Mutations in an antibody Fv modeled against UPF0125 protein RVIR1_01790

The surface that this antibody Fv covered on UPF0125 protein RVIR1_01790, from Pseudomonadota, comprised the N-terminus, two β-strands, neighboring loops and one side of a helix. Every structure and outcome here is a prediction from a modeled interface, not a measurement.

Target sequence: MFIQIEVAFASDKNQLIIPLSVSAACCIEEAIQHSGILSHFPEIDLTKNKVGIFGKLRPLNTLVQAGDRVEIYRALSIDPKKTRINRAKKQKALL

Starting design: VH: EVQLVQSGAEVKKPGASVKVSCKASGYTFPNHVIHWVRQAPGQGLEWIGGIVPIKSRAFYRRKFQGRVTMTADTSTSTVYMELSSLRSEDTAVYYCARESFPKGFYFDYWGQGTLVTVSS VL: DVQVTQSPSSLSASVGDRVTITCRSSQSVYSSYGKNFLSWYLHKPGKAPQLLIYEASNRASGVPDRFSGSGSGTDFTLTISSLQPEDFATYYCQQEGPKSSTFGQGTKVEIK

Predicted complex (target, then binder):
Amino acid sequence: MFIQIEVAFASDKNQLIIPLSVSAACCIEEAIQHSGILSHFPEIDLTKNKVGIFGKLRPLNTLVQAGDRVEIYRALSIDPKKTRINRAKKQKALL
Amino acid sequence: EVQLVQSGAEVKKPGASVKVSCKASGYTFPNHVIHWVRQAPGQGLEWIGGIVPIKSRAFYRRKFQGRVTMTADTSTSTVYMELSSLRSEDTAVYYCARESFPKGFYFDYWGQGTLVTVSS
Amino acid sequence: DVQVTQSPSSLSASVGDRVTITCRSSQSVYSSYGKNFLSWYLHKPGKAPQLLIYEASNRASGVPDRFSGSGSGTDFTLTISSLQPEDFATYYCQQEGPKSSTFGQGTKVEIK
Repeated sequence: MFIQIEVAFASDKNQLIIPLSVSAACCIEEAIQHSGILSHFPEIDLTKNKVGIFGKLRPLNTLVQAGDRVEIYRALSIDPKKTRINRAKKQKALL
Repeated sequence: EVQLVQSGAEVKKPGASVKVSCKASGYTFPNHVIHWVRQAPGQGLEWIGGIVPIKSRAFYRRKFQGRVTMTADTSTSTVYMELSSLRSEDTAVYYCARESFPKGFYFDYWGQGTLVTVSS
Repeated sequence: DVQVTQSPSSLSASVGDRVTITCRSSQSVYSSYGKNFLSWYLHKPGKAPQLLIYEASNRASGVPDRFSGSGSGTDFTLTISSLQPEDFATYYCQQEGPKSSTFGQGTKVEIK
């Protein structure tokens, strides 16, 4: 017996929704790995990209349910504070 | 190595209940659905249902709804199937089987079977 | 519910014969990425069932190459190209669905 779900990601230029069948014991991380979506978008890093179901953030070990759309959200582009730190480090290395 | 070891044979009277255990080893127990399948004498294989051990959530073939209960104990890596209101036609060998996901949905490892005999 | 019917229900054959068993589902067998969720098992009395074929056409580990599976949609076939003495058994197809798992009624392969 299986359940049917979707795994979705939208980059700046492309989006993809992958329908798949998974075990009733499947979690979000396994659904993402089983979908093959990581091969389509190598920029996805699950330590940085948040994930969720229908707009709600969820931990990677959350079990999916029939009809769920597992969503991988774009990483927050840049924290202004982090950007300033990174620019300072780059300028220091040039000097 | 993956193993499913079931409890021993049972003899029951009509109207009683039976509870069969299936102890798993050799893999990450909570991550695989365990299914139950039976074979009555002279009959084919019949799927009963399954249980998601991590959720302790069971699903049953409609024919068995109301008579079957599946439970899981993750601390002992054991699932149980209880069948109530036994009838003579419930005489069968009962198997537990592991779902292969993420590889697929087929049953890759099976218990040795438990004979349940229902007789007056 | 999905019904799965095997044909024939039994057959008699000799060692070396080619054996063909069919499995018909009342609904299209679910597929994902071209993988049909239909399996074949061998079952002998007193033993647990043994997986032979998964996803319609893939042999399970350790299964001899005389076993092959084919088909899509509603019609599937298990073929044993040259029957061996250990192949006399009952064969079951299994279809996976979103609400249930369904076995065919079985095909008993007997010595002629």

Residues are numbered sequentially along each chain. Binder residues carry the prefix H: (heavy) or L: (light), and target residues carry none. Each trial was made from, and compared with, the best design so far, called the parent.

In the starting model, target Phe2 lay among L:Tyr30, L:Phe37, L:Glu96, L:Pro98 and H:Phe105. CDR-H3 covered Ser21 to Ser23 and reached Cys26 and His34, while CDR-H2 met Met1, Ala24, Ala25 and Leu63.

Trial 1 introduced H:Asn31→Lys, and the predicted effect was favorable for binding. In CDR-H1, the asparagine had only grazed Ala25 and Glu30, whereas the lysine formed a salt bridge with Glu30 on the helix. Its longer reach and positive charge probably explained the gain, which came despite the loss of a hydrogen bond from L:Tyr33 to the Pro19 backbone. The mutation was carried forward.

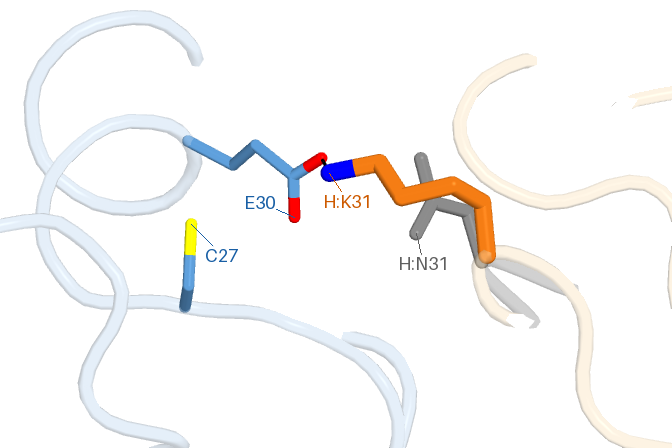
H:Asn31→Lys with Cys27 and Glu30, showing the old side chain in gray, the new one in orange and target residues in blue. The close-ups each come from a single predicted structure, whose polar contacts are dashed; the text follows the consensus of the predictions, so the two can differ.

In trial 2, the computed affinity of the L:Glu96→Lys variant came out far behind that of the parent. This CDR-L3 glutamate had hydrogen-bonded to the Met1 backbone and rested against Phe2, but the lysine hardly reached either. The binder shifted, losing heavy-chain contacts with Val22, Ser23 and Ala25. An acid plausibly suited the target's N-terminus, where a positive charge could be repelled. The parent was retained.

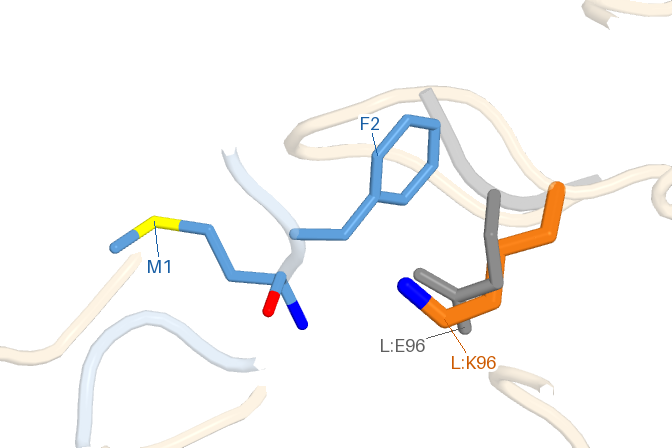
L:Glu96→Lys with target Met1 and Phe2.

Predicted affinity after H:Val52→Ser and H:Phe105→Tyr, combined in trial 3, was greatly reduced. The CDR-H2 valine had lain against Ala24 and Ala25, and the CDR-H3 phenylalanine against Phe2 and Ser21 to Ser23. The variant could not be placed reliably on the target, so its contacts were unknown. Both mutations added a hydroxyl where a nonpolar group had been, but this trial could not apportion the loss. Neither was kept.

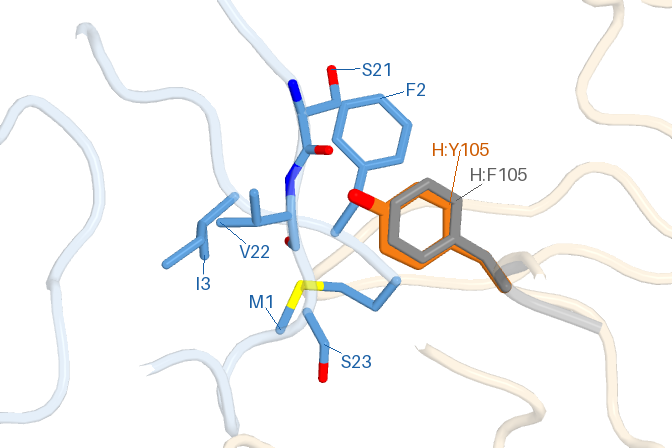
H:Phe105→Tyr, overlaid on the parent's pose, with target Met1 to Ile3 and Ser21 to Ser23.

Within CDR-L3, the L:Pro98→Ser mutation of trial 4 decreased the modeled affinity. Serine still touched Phe2, as proline had, but L:Tyr30 lost its contact with that ring while L:Tyr33 gained one with Pro19. Proline restricts the backbone and may have held the loop in a shape suited to Phe2. The proline stayed.

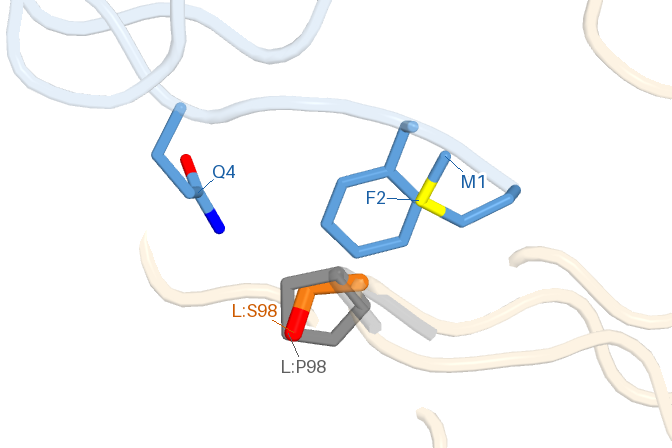
L:Pro98→Ser with target Met1, Phe2 and Gln4.

In trial 5, L:Ser31→Asp and L:Gly97→Leu were together predicted to make the binder hold the target more tightly. The CDR-L1 serine had made no lasting contact, whereas the aspartate, a good hydrogen-bond acceptor, bonded to Ser21. In CDR-L3, leucine preserved glycine's main-chain hydrogen bond with Phe2. Elsewhere, H:Val33 exchanged Ala25 for Met1, H:His35 also reached Met1, and H:Ile54 met Ala25. The bond from H:Glu99 to Ser23 and a contact of L:Tyr30 with Phe2 were lost. The new hydrogen bond and the closer fit around Met1 may both have helped, although neither mutation was tested alone. Both entered the parent.

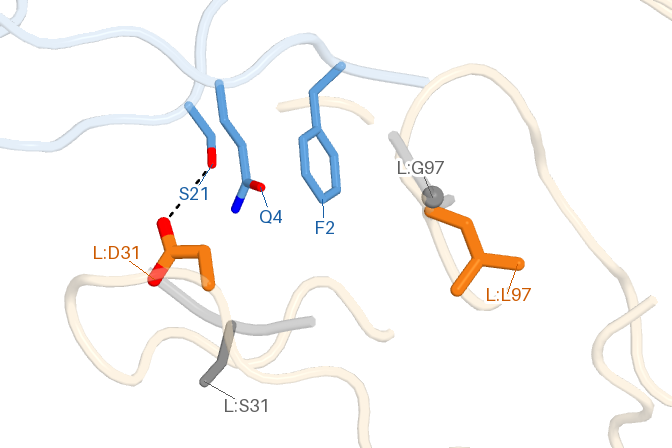
L:Ser31→Asp and L:Gly97→Leu with target Phe2, Gln4 and Ser21.

Trial 6 paired H:Phe101→Asn with L:Pro98→Asn, and the computed effect was strongly unfavorable for binding. In the parent, the CDR-H3 ring had spanned Val22, Ser23, Cys26 and His34, and the proline had bordered Phe2. No dependable binding arrangement emerged for the variant. Small polar amides were presumably poor substitutes at one or both sites, and the pair was dropped.

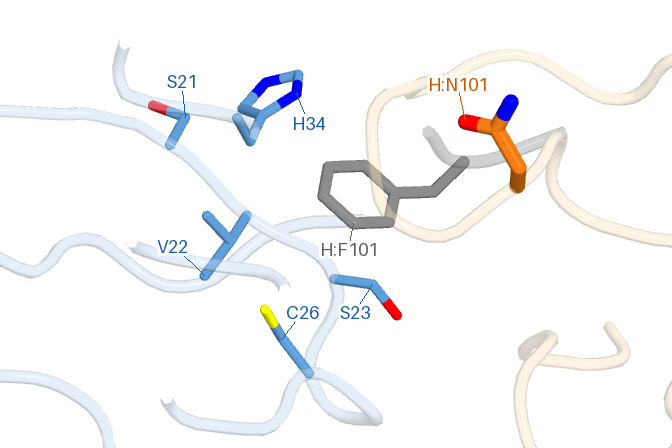
H:Phe101→Asn, overlaid on the parent's pose, with target Ser21 to Ser23, Cys26 and His34.

In trial 7, the predicted affinity of the variant with H:Phe105→Tyr alone fell behind that of the parent. Phenylalanine had contacted Phe2, Ser21 and Val22, of which tyrosine kept only Phe2. H:Phe101 moved from Val22 and His34 to Ala25 and Glu30, and L:Leu97 lost its backbone bond with Phe2. These changes suggested a snug site that could not take an extra hydroxyl without disturbing its neighbors. The parent was unchanged.

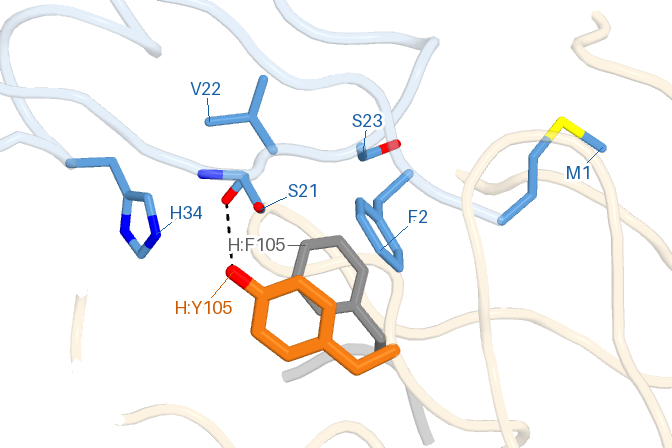
H:Phe105→Tyr with target Met1, Phe2, Ser21 to Ser23 and His34.

Modeled affinity after H:Glu99→Tyr, in trial 8, was sharply reduced. In this parent the CDR-H3 glutamate had hydrogen-bonded to the Met1 backbone, while tyrosine simply leaned on Met1 and Ser23. H:Val33 lost contact with Met1, and both L:Leu97 and L:Lys99 lost their backbone bonds with Phe2. The bulky, uncharged ring probably unseated the target's N-terminal segment. Glutamate was retained.

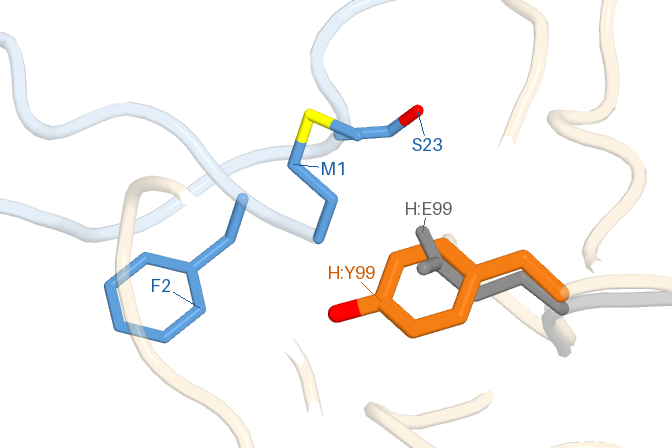
H:Glu99→Tyr with target Met1, Phe2 and Ser23.

Within the two CDR3 loops, the H:Phe105→Ile and L:Pro98→Leu mutations of trial 9 greatly decreased the expected affinity. Both original residues had flanked Phe2, with the phenylalanine also covering Ser21 and Val22. The variant's placement was too uncertain to assign contacts. Since both replacements were nonpolar, hydrophobicity alone appeared insufficient for at least one of these positions. Neither was adopted.

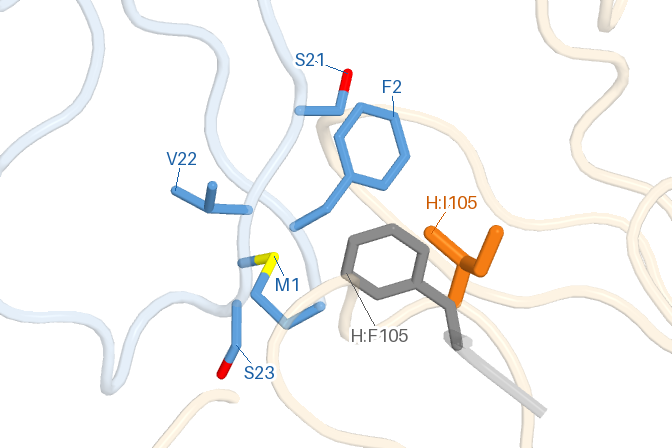
H:Phe105→Ile with target Met1, Phe2 and Ser21 to Ser23.

In trial 10, H:Phe101→Gly and the reversion L:Leu97→Gly were predicted to make the binder hold the target less tightly. Removing the ring left only a faint contact with Ser23 in place of coverage from Val22 to His34, while L:Gly97 kept the backbone bond with Phe2. Hydrogen bonds appeared from H:Arg57 to the Val64 backbone and from H:Glu99 and H:Pro102 to Ser23, but the Met1 and Ala25 contacts gained in trial 5 disappeared. The added polar contacts apparently did not make up for the lost nonpolar ones, and the parent stood.

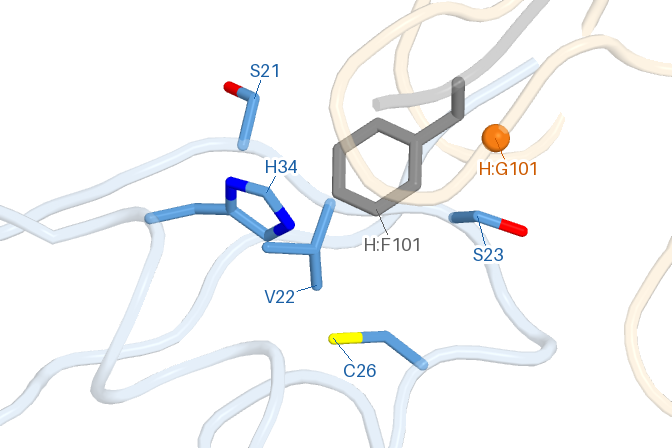
H:Phe101→Gly with target Ser21 to Ser23, Cys26 and His34.

Trial 11 combined H:Phe105→Met with L:Pro98→Gly, and the modeled effect was highly unfavorable for binding. Methionine reached Phe2 but no longer Ser21 or Val22, and glycine merely brushed Met1 and Phe2 where proline had sat against the Phe2 ring. As in trial 7, H:Phe101 left Val22 and His34 for Ala25 and Glu30. Two more flexible residues may have defined the pocket around Phe2 less well. Both were discarded.

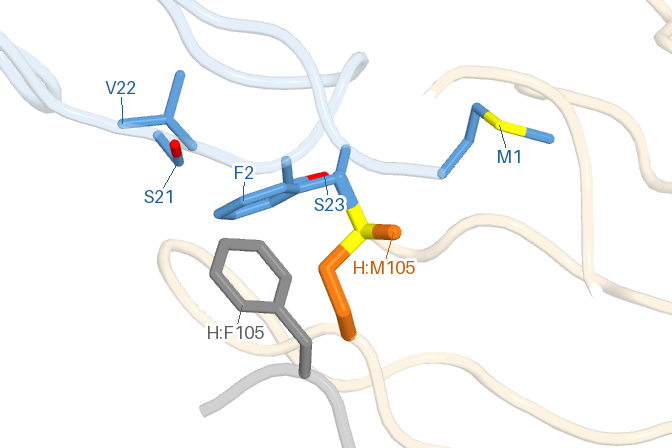
H:Phe105→Met with target Met1, Phe2 and Ser21 to Ser23.

In trial 12, the computed affinity of the variant carrying H:Phe101→Leu and L:Asp31→Ser came out far behind the parent's. Leucine only skimmed Ser23, giving up Val22, Cys26 and His34, and the return to serine removed the hydrogen bond to Ser21. H:Phe105 gained a contact with Ser23. Leucine seemed unable to stand in for the broad, flat ring, although its cost could not be separated from that of the lost bond. The parent was kept.

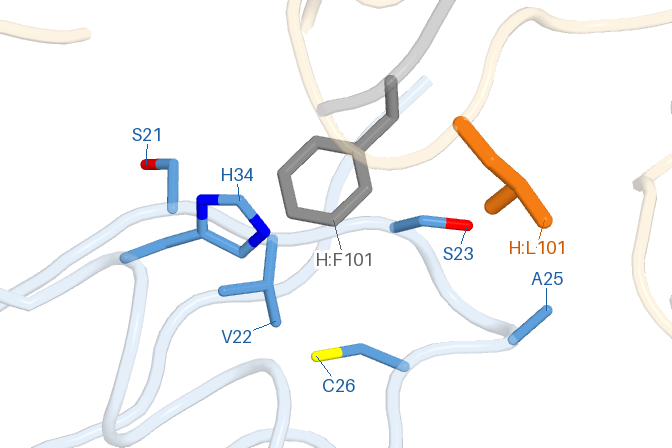
H:Phe101→Leu with target Ser21 to Ser23, Ala25, Cys26 and His34.

Expected affinity after H:Phe101→Leu and L:Pro98→Leu, in trial 13, was much reduced. These replaced the ring lying between Val22 and His34 and the proline beside Phe2, and no trustworthy complex was obtained to show what took their place. L:Asp31 was intact this time, but the proline mutation again prevented a separate reading of H:Leu101. Neither mutation was carried forward.

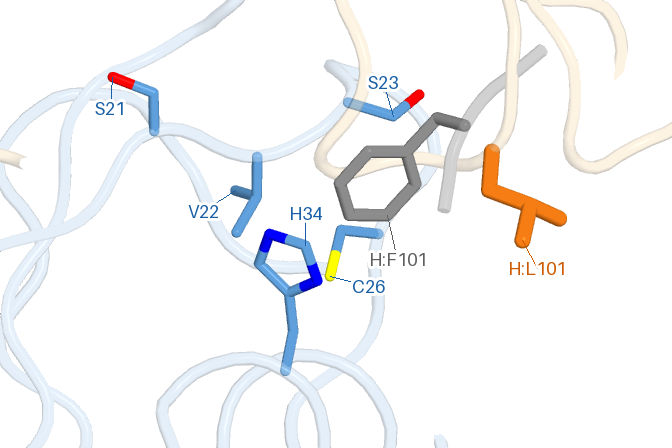
H:Phe101→Leu, overlaid on the parent's pose, with target Ser21 to Ser23, Cys26 and His34.

Within the binder, the H:Glu99→Phe and L:Phe37→Tyr mutations of trial 14 decreased the predicted affinity. The new phenylalanine lay against Ser23 and could not make glutamate's hydrogen bond to Met1, while the CDR-L1 tyrosine retained the earlier contacts with Phe2 and Ser21. L:Lys99 lost its backbone bond with Phe2, as in trial 8. That resemblance pointed to the heavy-chain mutation without isolating it. The pair was set aside.

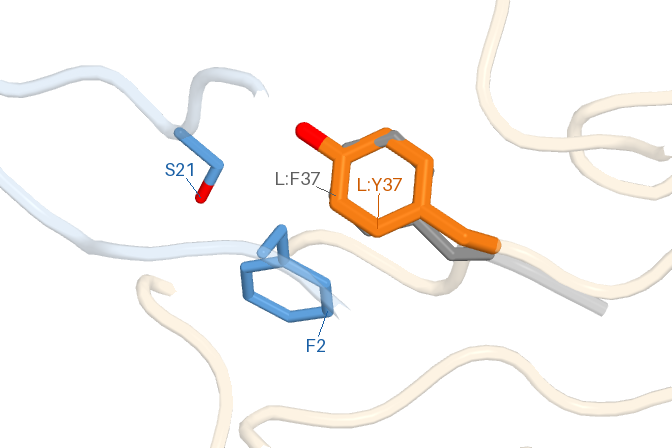
L:Phe37→Tyr with target Phe2 and Ser21.

In trial 15, H:Pro30→Thr and L:Lys99→Glu were predicted to make the binder hold the target more tightly. In CDR-H1, threonine was as marginal to Ala25 as proline had been, and in CDR-L3, glutamate kept lysine's backbone bond with Phe2. H:Glu99 regained its bond to Ser23 and H:Phe59 reached Ala24, while H:Ile54 parted from Ala25 and H:Lys55 from Ala24 and Leu63. The contacts of the mutated residues did not explain the gain, although more negative charge near the target's N-terminus may have contributed. Both mutations were kept.

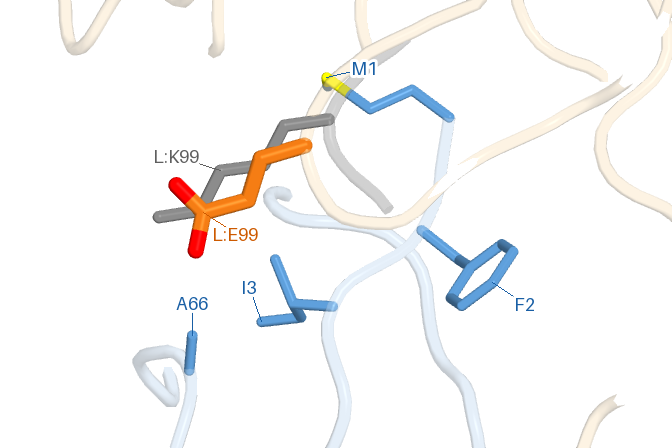
L:Lys99→Glu with target Met1, Phe2, Ile3 and Ala66.

The trial 15 variant was the best overall, carrying H:Pro30→Thr, H:Asn31→Lys, L:Ser31→Asp, L:Gly97→Leu and L:Lys99→Glu. It ranked far above the start in predicted binding, and its interface was modeled with confidence.

Final design: VH: EVQLVQSGAEVKKPGASVKVSCKASGYTFTKHVIHWVRQAPGQGLEWIGGIVPIKSRAFYRRKFQGRVTMTADTSTSTVYMELSSLRSEDTAVYYCARESFPKGFYFDYWGQGTLVTVSS VL: DVQVTQSPSSLSASVGDRVTITCRSSQSVYDSYGKNFLSWYLHKPGKAPQLLIYEASNRASGVPDRFSGSGSGTDFTLTISSLQPEDFATYYCQQELPESSTFGQGTKVEIK

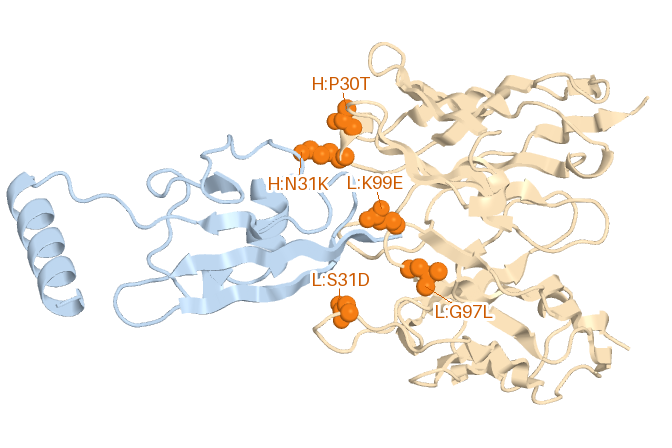
The final complex, with the target in pale blue, the binder in pale orange and side chains that differ from the start as orange spheres.

Against this target, the predictions favored a binder that enclosed Met1 and Phe2 and hydrogen-bonded to their backbone. H:Val33, H:His35 and H:Phe59 surrounded Met1, while H:Phe105, L:Phe37 and L:Pro98 lined the site for Phe2, which paired with the main chain of L:Leu97 and L:Glu99. Single mutations supported phenylalanine at H:105, proline at L:98, glutamate at L:96 and H:99, and lysine at H:31 opposite Glu30. Paired mutations also supported phenylalanine at H:101, spanning Val22 to His34. The case for acids at L:31 and L:99 was less certain, since neither was tested alone and the Ser21 hydrogen bond was not among the final contacts. The models disfavored a positive charge at L:96, aromatic bulk at H:99, an added hydroxyl at H:105, and every variant that gave up either of these CDR-H3 phenylalanines or the CDR-L3 proline.